# A nanobody against an archaeal GIY-YIG domain-containing protein

Target, a GIY-YIG domain-containing protein from Archaea: MELLEDKMRVWLESAKFVKAIPGVYVLYNRNKDVIYIGESNNLEETFTKYVETEFEGNECKQKTQSYQREFTNNPKERQIQLIEEFKKQSGKLPSCNTEIALETH

Starting nanobody, numbered sequentially along the chain: QVKLQQSGGGLVQPGGSLRLSCAASESLDIPNLVGWYRQAPGNQRELVATIISSGRTNYADSVKGRFTISRDNAKNTVYLQMNNLEPGDTAVYYCNLVLFGPGSPVVEYWGQGTQVTVSS

Predicted structure:
Amino acid sequence: MELLEDKMRVWLESAKFVKAIPGVYVLYNRNKDVIYIGESNNLEETFTKYVETEFEGNECKQKTQSYQREFTNNPKERQIQLIEEFKKQSGKLPSCNTEIALETH
Amino acid sequence: QVKLQQSGGGLVQPGGSLRLSCAASESLDIPNLVGWYRQAPGNQRELVATIISSGRTNYADSVKGRFTISRDNAKNTVYLQMNNLEPGDTAVYYCNLVLFGPGSPVVEYWGQGTQVTVSS
């Protein structure tokens, strides 16, 4: 399932070239499952950090193979809308958007 | 921890009305998504209606025009007004809260469930 109208982009080839503007992004695993829906006030800054730190050590997000992105001046609201749409279609949150229910850090 | 306390279900005849309430134990001042889901025996849980913190609402096709989701931020409560109820609306209704706090992870909470039975 592709949540955005953007084309599917290969993470290793193109993530470092995203523009430094606000937006949302959707991360996909090798099976093209949605694993994370994110927002950023600066997509370049966020994606650069992900590339340089291997997703800040997040093992769930490290399964990313491809992504889509959409530019918006209201990234948080757009993230909520995308989460709403994913839950409508799948009945659950993306696997990397959740906290473990028994621990909070 | 947020607790979601549901109320307002029950038995009603076809054509009747009920209002479900879902009260959060903490303020809903941060970005959030609240949804009502329902599950009848033998079926998967399905989305009924959602309202996001900006006020935008969405509805399942099966309930459009009959159900209305709304919120009262002063009471940290979300409502589902259910009009012109049909036997097919019989289910356990769950409220669901997703909080979008600072940072990446979101936190999800579920209410305890409220039985709605539409029976002649």

All structures and binding effects here are computational predictions, not experimental measurements.

## Step 1: V98W

Val98, in the binder's CDR3, rests against target Lys87 and Leu93. Predicted binding by the V98W variant trails far behind that of the baseline, the best design so far. No reliable binding geometry emerges, perhaps because the indole is too large for this space.

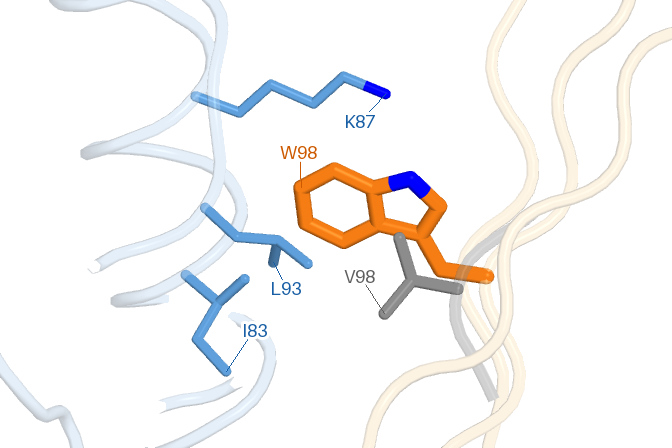
V98W near target Ile83, Lys87 and Leu93, with the old side chain gray, the new one orange and target residues blue. Dashes in these pictures mark polar contacts in a single prediction; some don't hold up in repeat predictions, and the text doesn't count them.

## Step 2: S54H/N96Q/V106S

Binder Ser54 and Asn96 hydrogen-bond to target Glu77 and Lys87, respectively. Val106 contacts target Leu93 and Asn97, pairing with the latter backbone to backbone. In predicted binding, S54H/N96Q/V106S is a large step backward. The complex cannot be modelled with confidence, and no single mutation can be blamed.

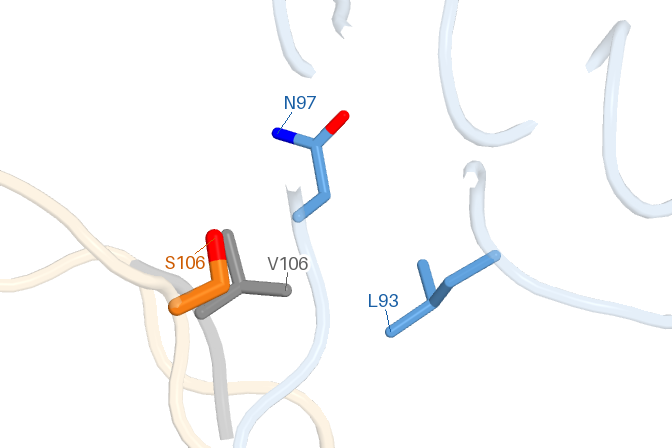
V106S beside target Leu93 and Asn97.

## Step 3: S54K

Ser54, in CDR2, hydrogen-bonds to target Glu77. The S54K substitution reduces predicted affinity. Yet lysine forms a salt bridge with Glu77, while binder Tyr37 and Gly101 gain contacts with target Lys87 and Lys76. These contacts do not explain the decline.

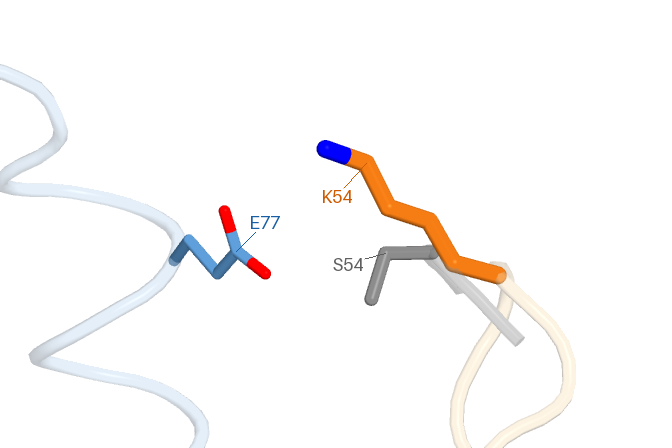
S54K beside target Glu77.

## Step 4: T50V

Thr50, in CDR2, lies against target Glu84 and hydrogen-bonds to it. Modelled binding by the T50V variant falls below the baseline's. Valine keeps the packing but lacks a hydroxyl, which probably leaves the carboxylate less well satisfied. Binder Pro105 also loses contact with target Glu99.

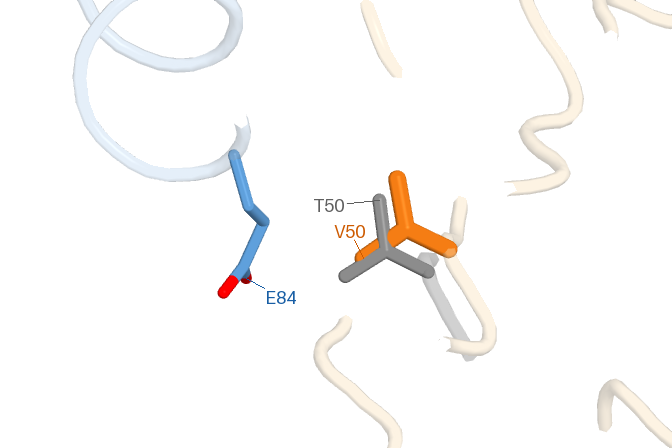
T50V beside target Glu84.

## Step 5: E108W

Glu108, in CDR3, forms a salt bridge with target Lys87 and touches Leu93. In computed binding, E108W is a major setback. The binder's placement becomes uncertain; lost charge pairing and added bulk are both plausible causes.

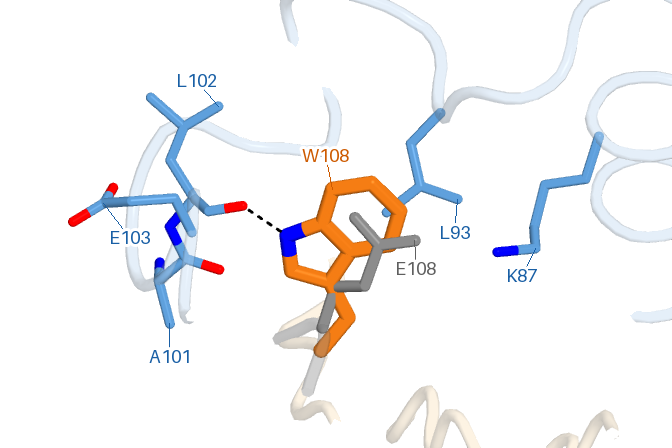
E108W near target Lys87, Leu93 and Ala101 to Glu103.

## Step 6: N32M

Asn32, in CDR1, only grazes target Ile80. The N32M substitution sharply reduces predicted affinity. Methionine does settle against Ile80, while binder Ser104 loses its hydrogen bond to target Tyr36. Those changes do not readily account for so large a drop.

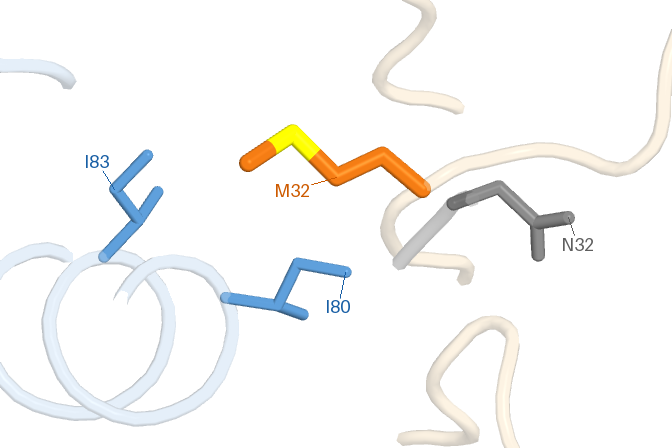
N32M near target Ile80 and Ile83.

## Step 7: S53D

Ser53, in CDR2, has marginal contact with target Ile80. The S53D variant is expected to bind less well than the baseline. Aspartate remains peripheral, and neighboring Ser54 loses its hydrogen bond to target Glu77. An added negative charge may be unwelcome near that glutamate.

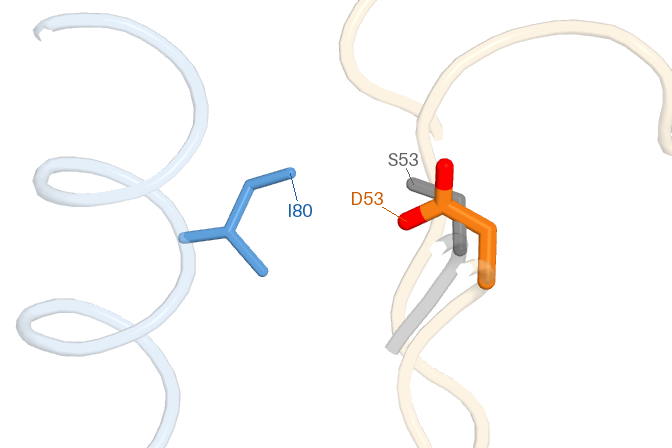
S53D near target Ile80.

## Step 8: S54L/V98N/P105L

Binder Ser54 hydrogen-bonds to target Glu77, Val98 meets Lys87 and Leu93, and Pro105 touches Glu99. In predicted binding, S54L/V98N/P105L is a step backward. Leu54 and Leu105 lie against the same glutamates, and Asn98 hydrogen-bonds to Lys87 but leaves Leu93. Binder Gly103 and Ser104 gain backbone hydrogen bonds with target Tyr36 and Asn97. The lost Glu77 bond and Leu93 packing may outweigh these additions.

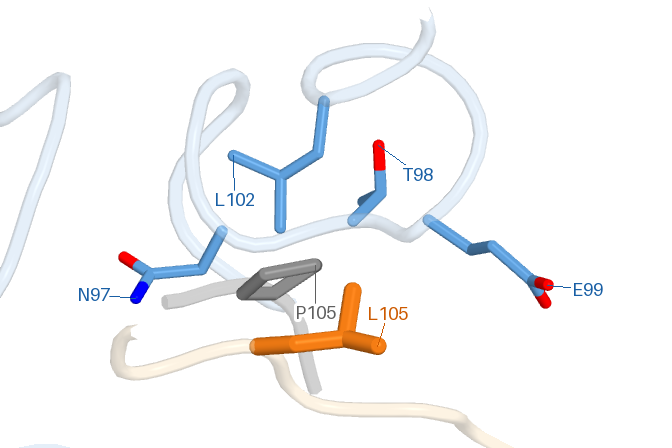
P105L near target Asn97, Thr98, Glu99 and Leu102.

## Step 9: S104G/P105D/V106G

In CDR3, Ser104 hydrogen-bonds to target Tyr36, Pro105 touches Glu99, and Val106 meets Leu93 and Asn97. Together, the substitutions greatly reduce modelled affinity. Asp105 takes over the Tyr36 bond, but the glycines scarcely reach the target and the backbone pairing with Asn97 disappears. Binder Leu33 gains target Lys87, while Val98 loses it and Phe100 loses Gln79. Adding glycines and removing a proline probably loosens the loop.

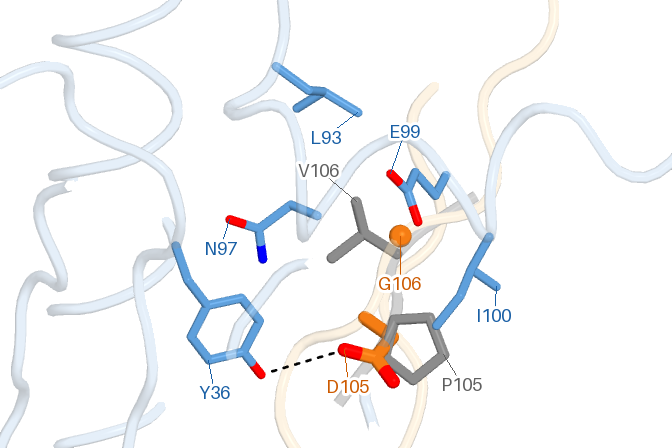
V106G and P105D near target Tyr36, Leu93, Asn97, Glu99 and Ile100.

## Step 10: S54F

The mutation removes binder Ser54's hydrogen bond to target Glu77. Predicted binding by the S54F variant resembles that of the baseline, which stays unchanged. The ring spreads across target Lys76, Glu77 and Ile80, apparently making up in packing for the lost bond.

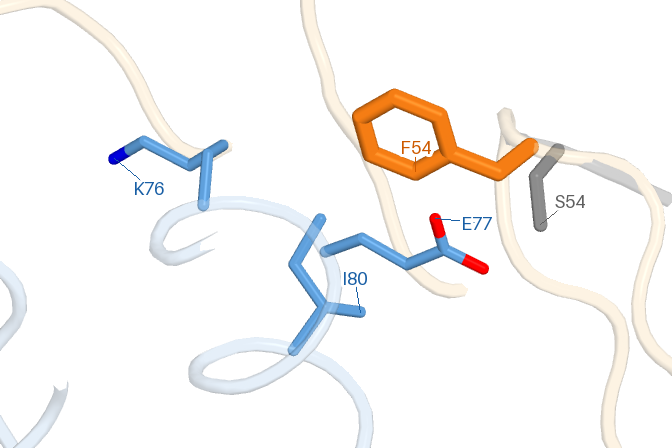
S54F beside target Lys76, Glu77 and Ile80.

## Step 11: V106L

Binder Val106 contacts target Leu93 and pairs with the backbone of Asn97. In computed binding, V106L is an improvement and becomes the baseline. Leucine keeps these contacts and also reaches target Ile83, probably filling the hydrophobic patch better. The gain comes even though binder Ser104 loses its hydrogen bond to target Tyr36.

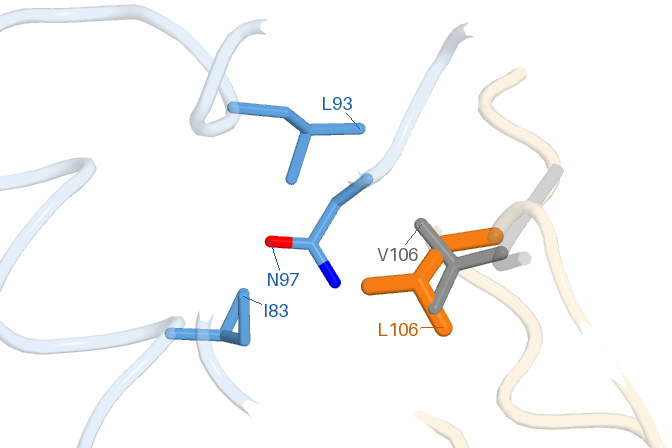
V106L beside target Ile83, Leu93 and Asn97.

## Step 12: L33R/G101Y/S104W

Binder Leu33 rests against target Glu84, Gly101 skims Lys76, and Ser104 brushes Tyr36, Lys61 and Cys96. The combined substitutions severely reduce predicted affinity. No dependable arrangement of the complex results. All three add bulk, so crowding is possible, but their effects cannot be separated.

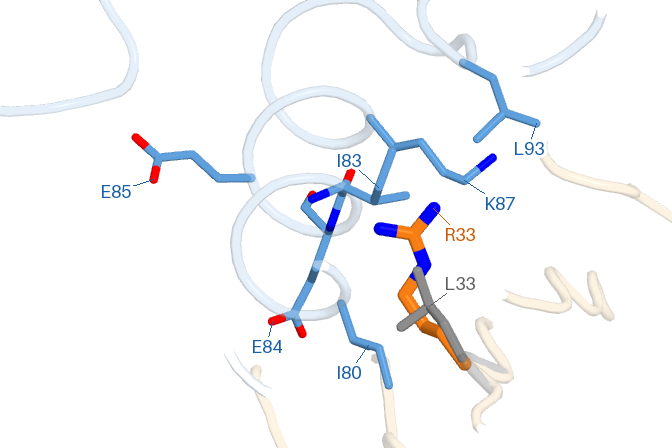
L33R, with the variant laid onto the earlier design's pose, near target Ile80, Ile83, Glu84, Glu85, Lys87 and Leu93.

## Step 13: R56K

Arg56, in CDR2, makes only glancing contact with target Gln81. Predicted binding by the R56K variant surpasses that of the baseline, and the mutation is kept. Lysine forms a salt bridge with target Glu77 while binder Ser54 stays in place. Since both side chains are positive, the benefit likely comes from where the charge sits.

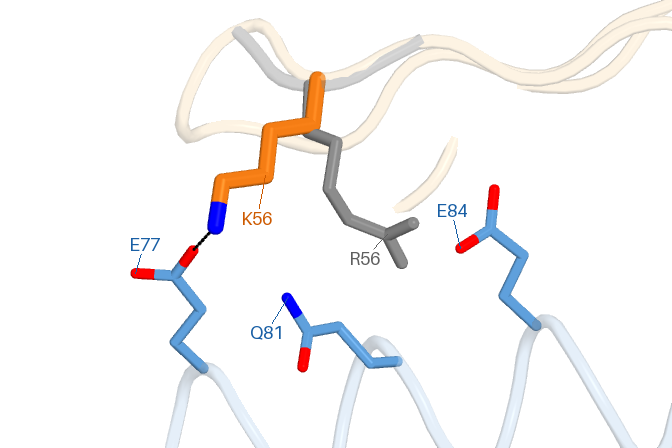
R56K near target Glu77, Gln81 and Glu84.

## Step 14: V98D

Binder Val98 lies against target Lys87 and Leu93. In modelled binding, V98D is a large step backward. Aspartate forms a salt bridge with Lys87 but gives up Leu93. Binder Lys56 also loses target Glu77, and Leu106 parts from Asn97. Position 98 seems to need nonpolar packing more than a charge.

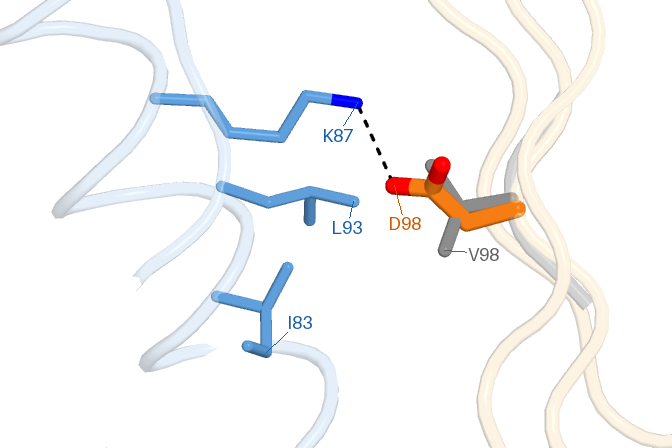
V98D near target Ile83, Lys87 and Leu93.

## Step 15: L106F

Binder Leu106 contacts target Ile83, Leu93 and Asn97. The L106F substitution greatly reduces predicted affinity. The backbone bond with Asn97 survives, but the ring trades Leu93 for Gln79, which binder Phe100 no longer touches. Phenylalanine appears to overshoot the space leucine fills and intrude on Phe100.

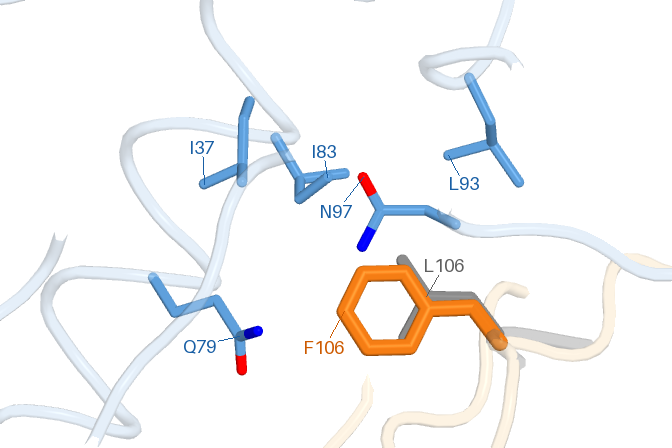
L106F near target Ile37, Gln79, Ile83, Leu93 and Asn97.

## Step 16: T50K/P105E/L106N

Binder Thr50 hydrogen-bonds to target Glu84, Pro105 touches Glu99 and Ile100, and Leu106 meets Ile83, Leu93 and Asn97. Computed binding by this variant lags far behind the baseline's. Its position on the target is unresolved. A polar residue in the hydrophobic patch, an acid near Glu99 and a long lysine at 50 could each contribute.

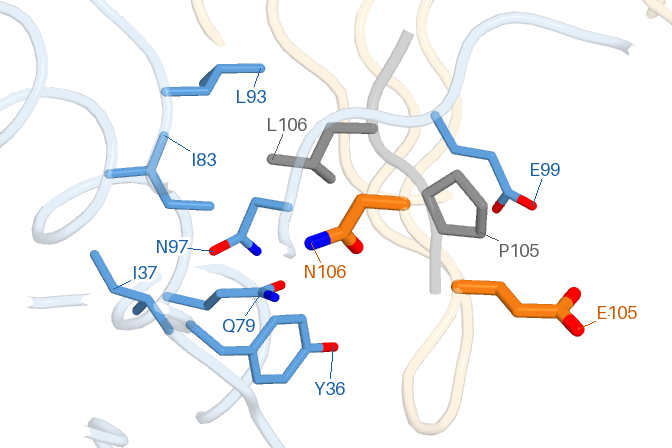
L106N and P105E near target Tyr36, Ile83, Leu93, Asn97 and Glu99.

## Step 17: F100L

Phe100, in CDR3, covers Gln79, Ile80 and Ile83 on a target helix. In predicted binding, F100L is a major setback. Leucine retains the isoleucines but misses Gln79, and binder Pro31 loses target Lys76. Hydrophobicity alone seems insufficient without the ring's breadth.

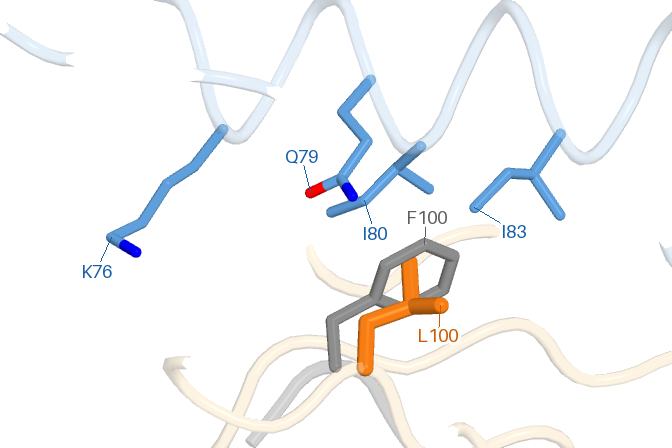
F100L near target Lys76, Gln79, Ile80 and Ile83.

## Step 18: N96D/V98I/G101Y

Binder Asn96 hydrogen-bonds to target Lys87, Val98 meets Lys87 and Leu93, and Gly101 skims Lys76. Together, the substitutions enhance predicted affinity, and all are carried forward. Asp96 forms a salt bridge with Lys87, Ile98 preserves the nonpolar contacts, and framework Tyr37 now touches Lys87 too. Tyr101 makes no consistent contact. Better enclosure of the lysine is a plausible reason, though no mutation is tested alone.

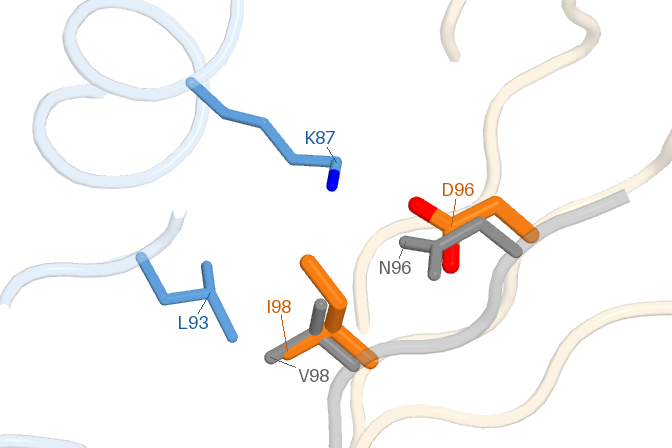
V98I and N96D beside target Lys87 and Leu93.

## Step 19: S53A/S54T/F100N

Binder Ser53 grazes target Ile80, Ser54 hydrogen-bonds to Glu77, and Phe100 covers Gln79, Ile80 and Ile83. Modelled binding by this variant trails far behind the baseline's. Ala53 and Thr54 contribute little or no contact, while Asn100 hydrogen-bonds to Lys76 and Gln79 but leaves Ile83. The binder shifts, gaining some packing but losing the Lys56 salt bridge and Leu106 backbone bond. Losing the ring may contribute, as F100L suggests.

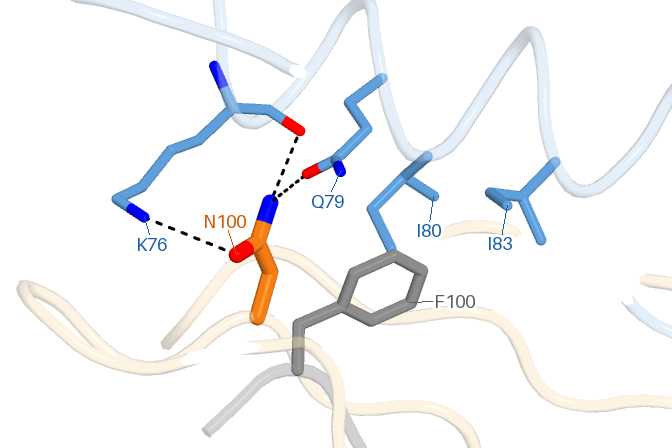
F100N near target Lys76, Gln79, Ile80 and Ile83.

## The R56K/N96D/V98I/G101Y/V106L design

The best design comes from step 18. It is predicted to bind far better than the starting nanobody, with a confidently modelled interface.

Final sequence: QVKLQQSGGGLVQPGGSLRLSCAASESLDIPNLVGWYRQAPGNQRELVATIISSGKTNYADSVKGRFTISRDNAKNTVYLQMNNLEPGDTAVYYCDLILFYPGSPLVEYWGQGTQVTVSS

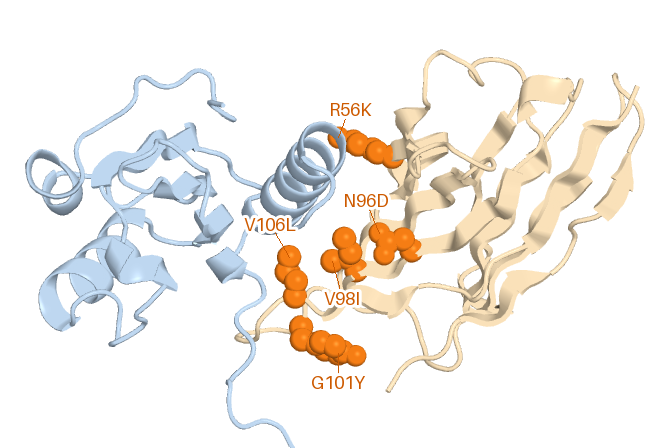
The final complex, with the target pale blue, the binder pale orange and side chains that differ from the start as orange spheres.

## What the target wants from a binder

The predictions favor closely fitted nonpolar CDR3 side chains: phenylalanine at 100 over target Gln79, Ile80 and Ile83, valine or isoleucine at 98 against Lys87 and Leu93, and leucine at 106, reaching Ile83 and Leu93 while its backbone pairs with Asn97.

Around this core, they favor well-placed polar partners. Target Lys87 takes binder Glu108 and, on the evidence of a combined change, Asp96. Target Glu84 takes hydrogen bonds from Thr50 and Asn58, and Glu77 takes Lys56 alongside Ser54, where phenylalanine is also tolerated.

They disfavor tryptophan at 98 or 108, phenylalanine at 106, leucine at 100, methionine at 32, aspartate at 53 and loss of the hydroxyl at 50. A salt bridge is not enough in itself: lysine at 54 and aspartate at 98 each form one, yet both weaken predicted binding.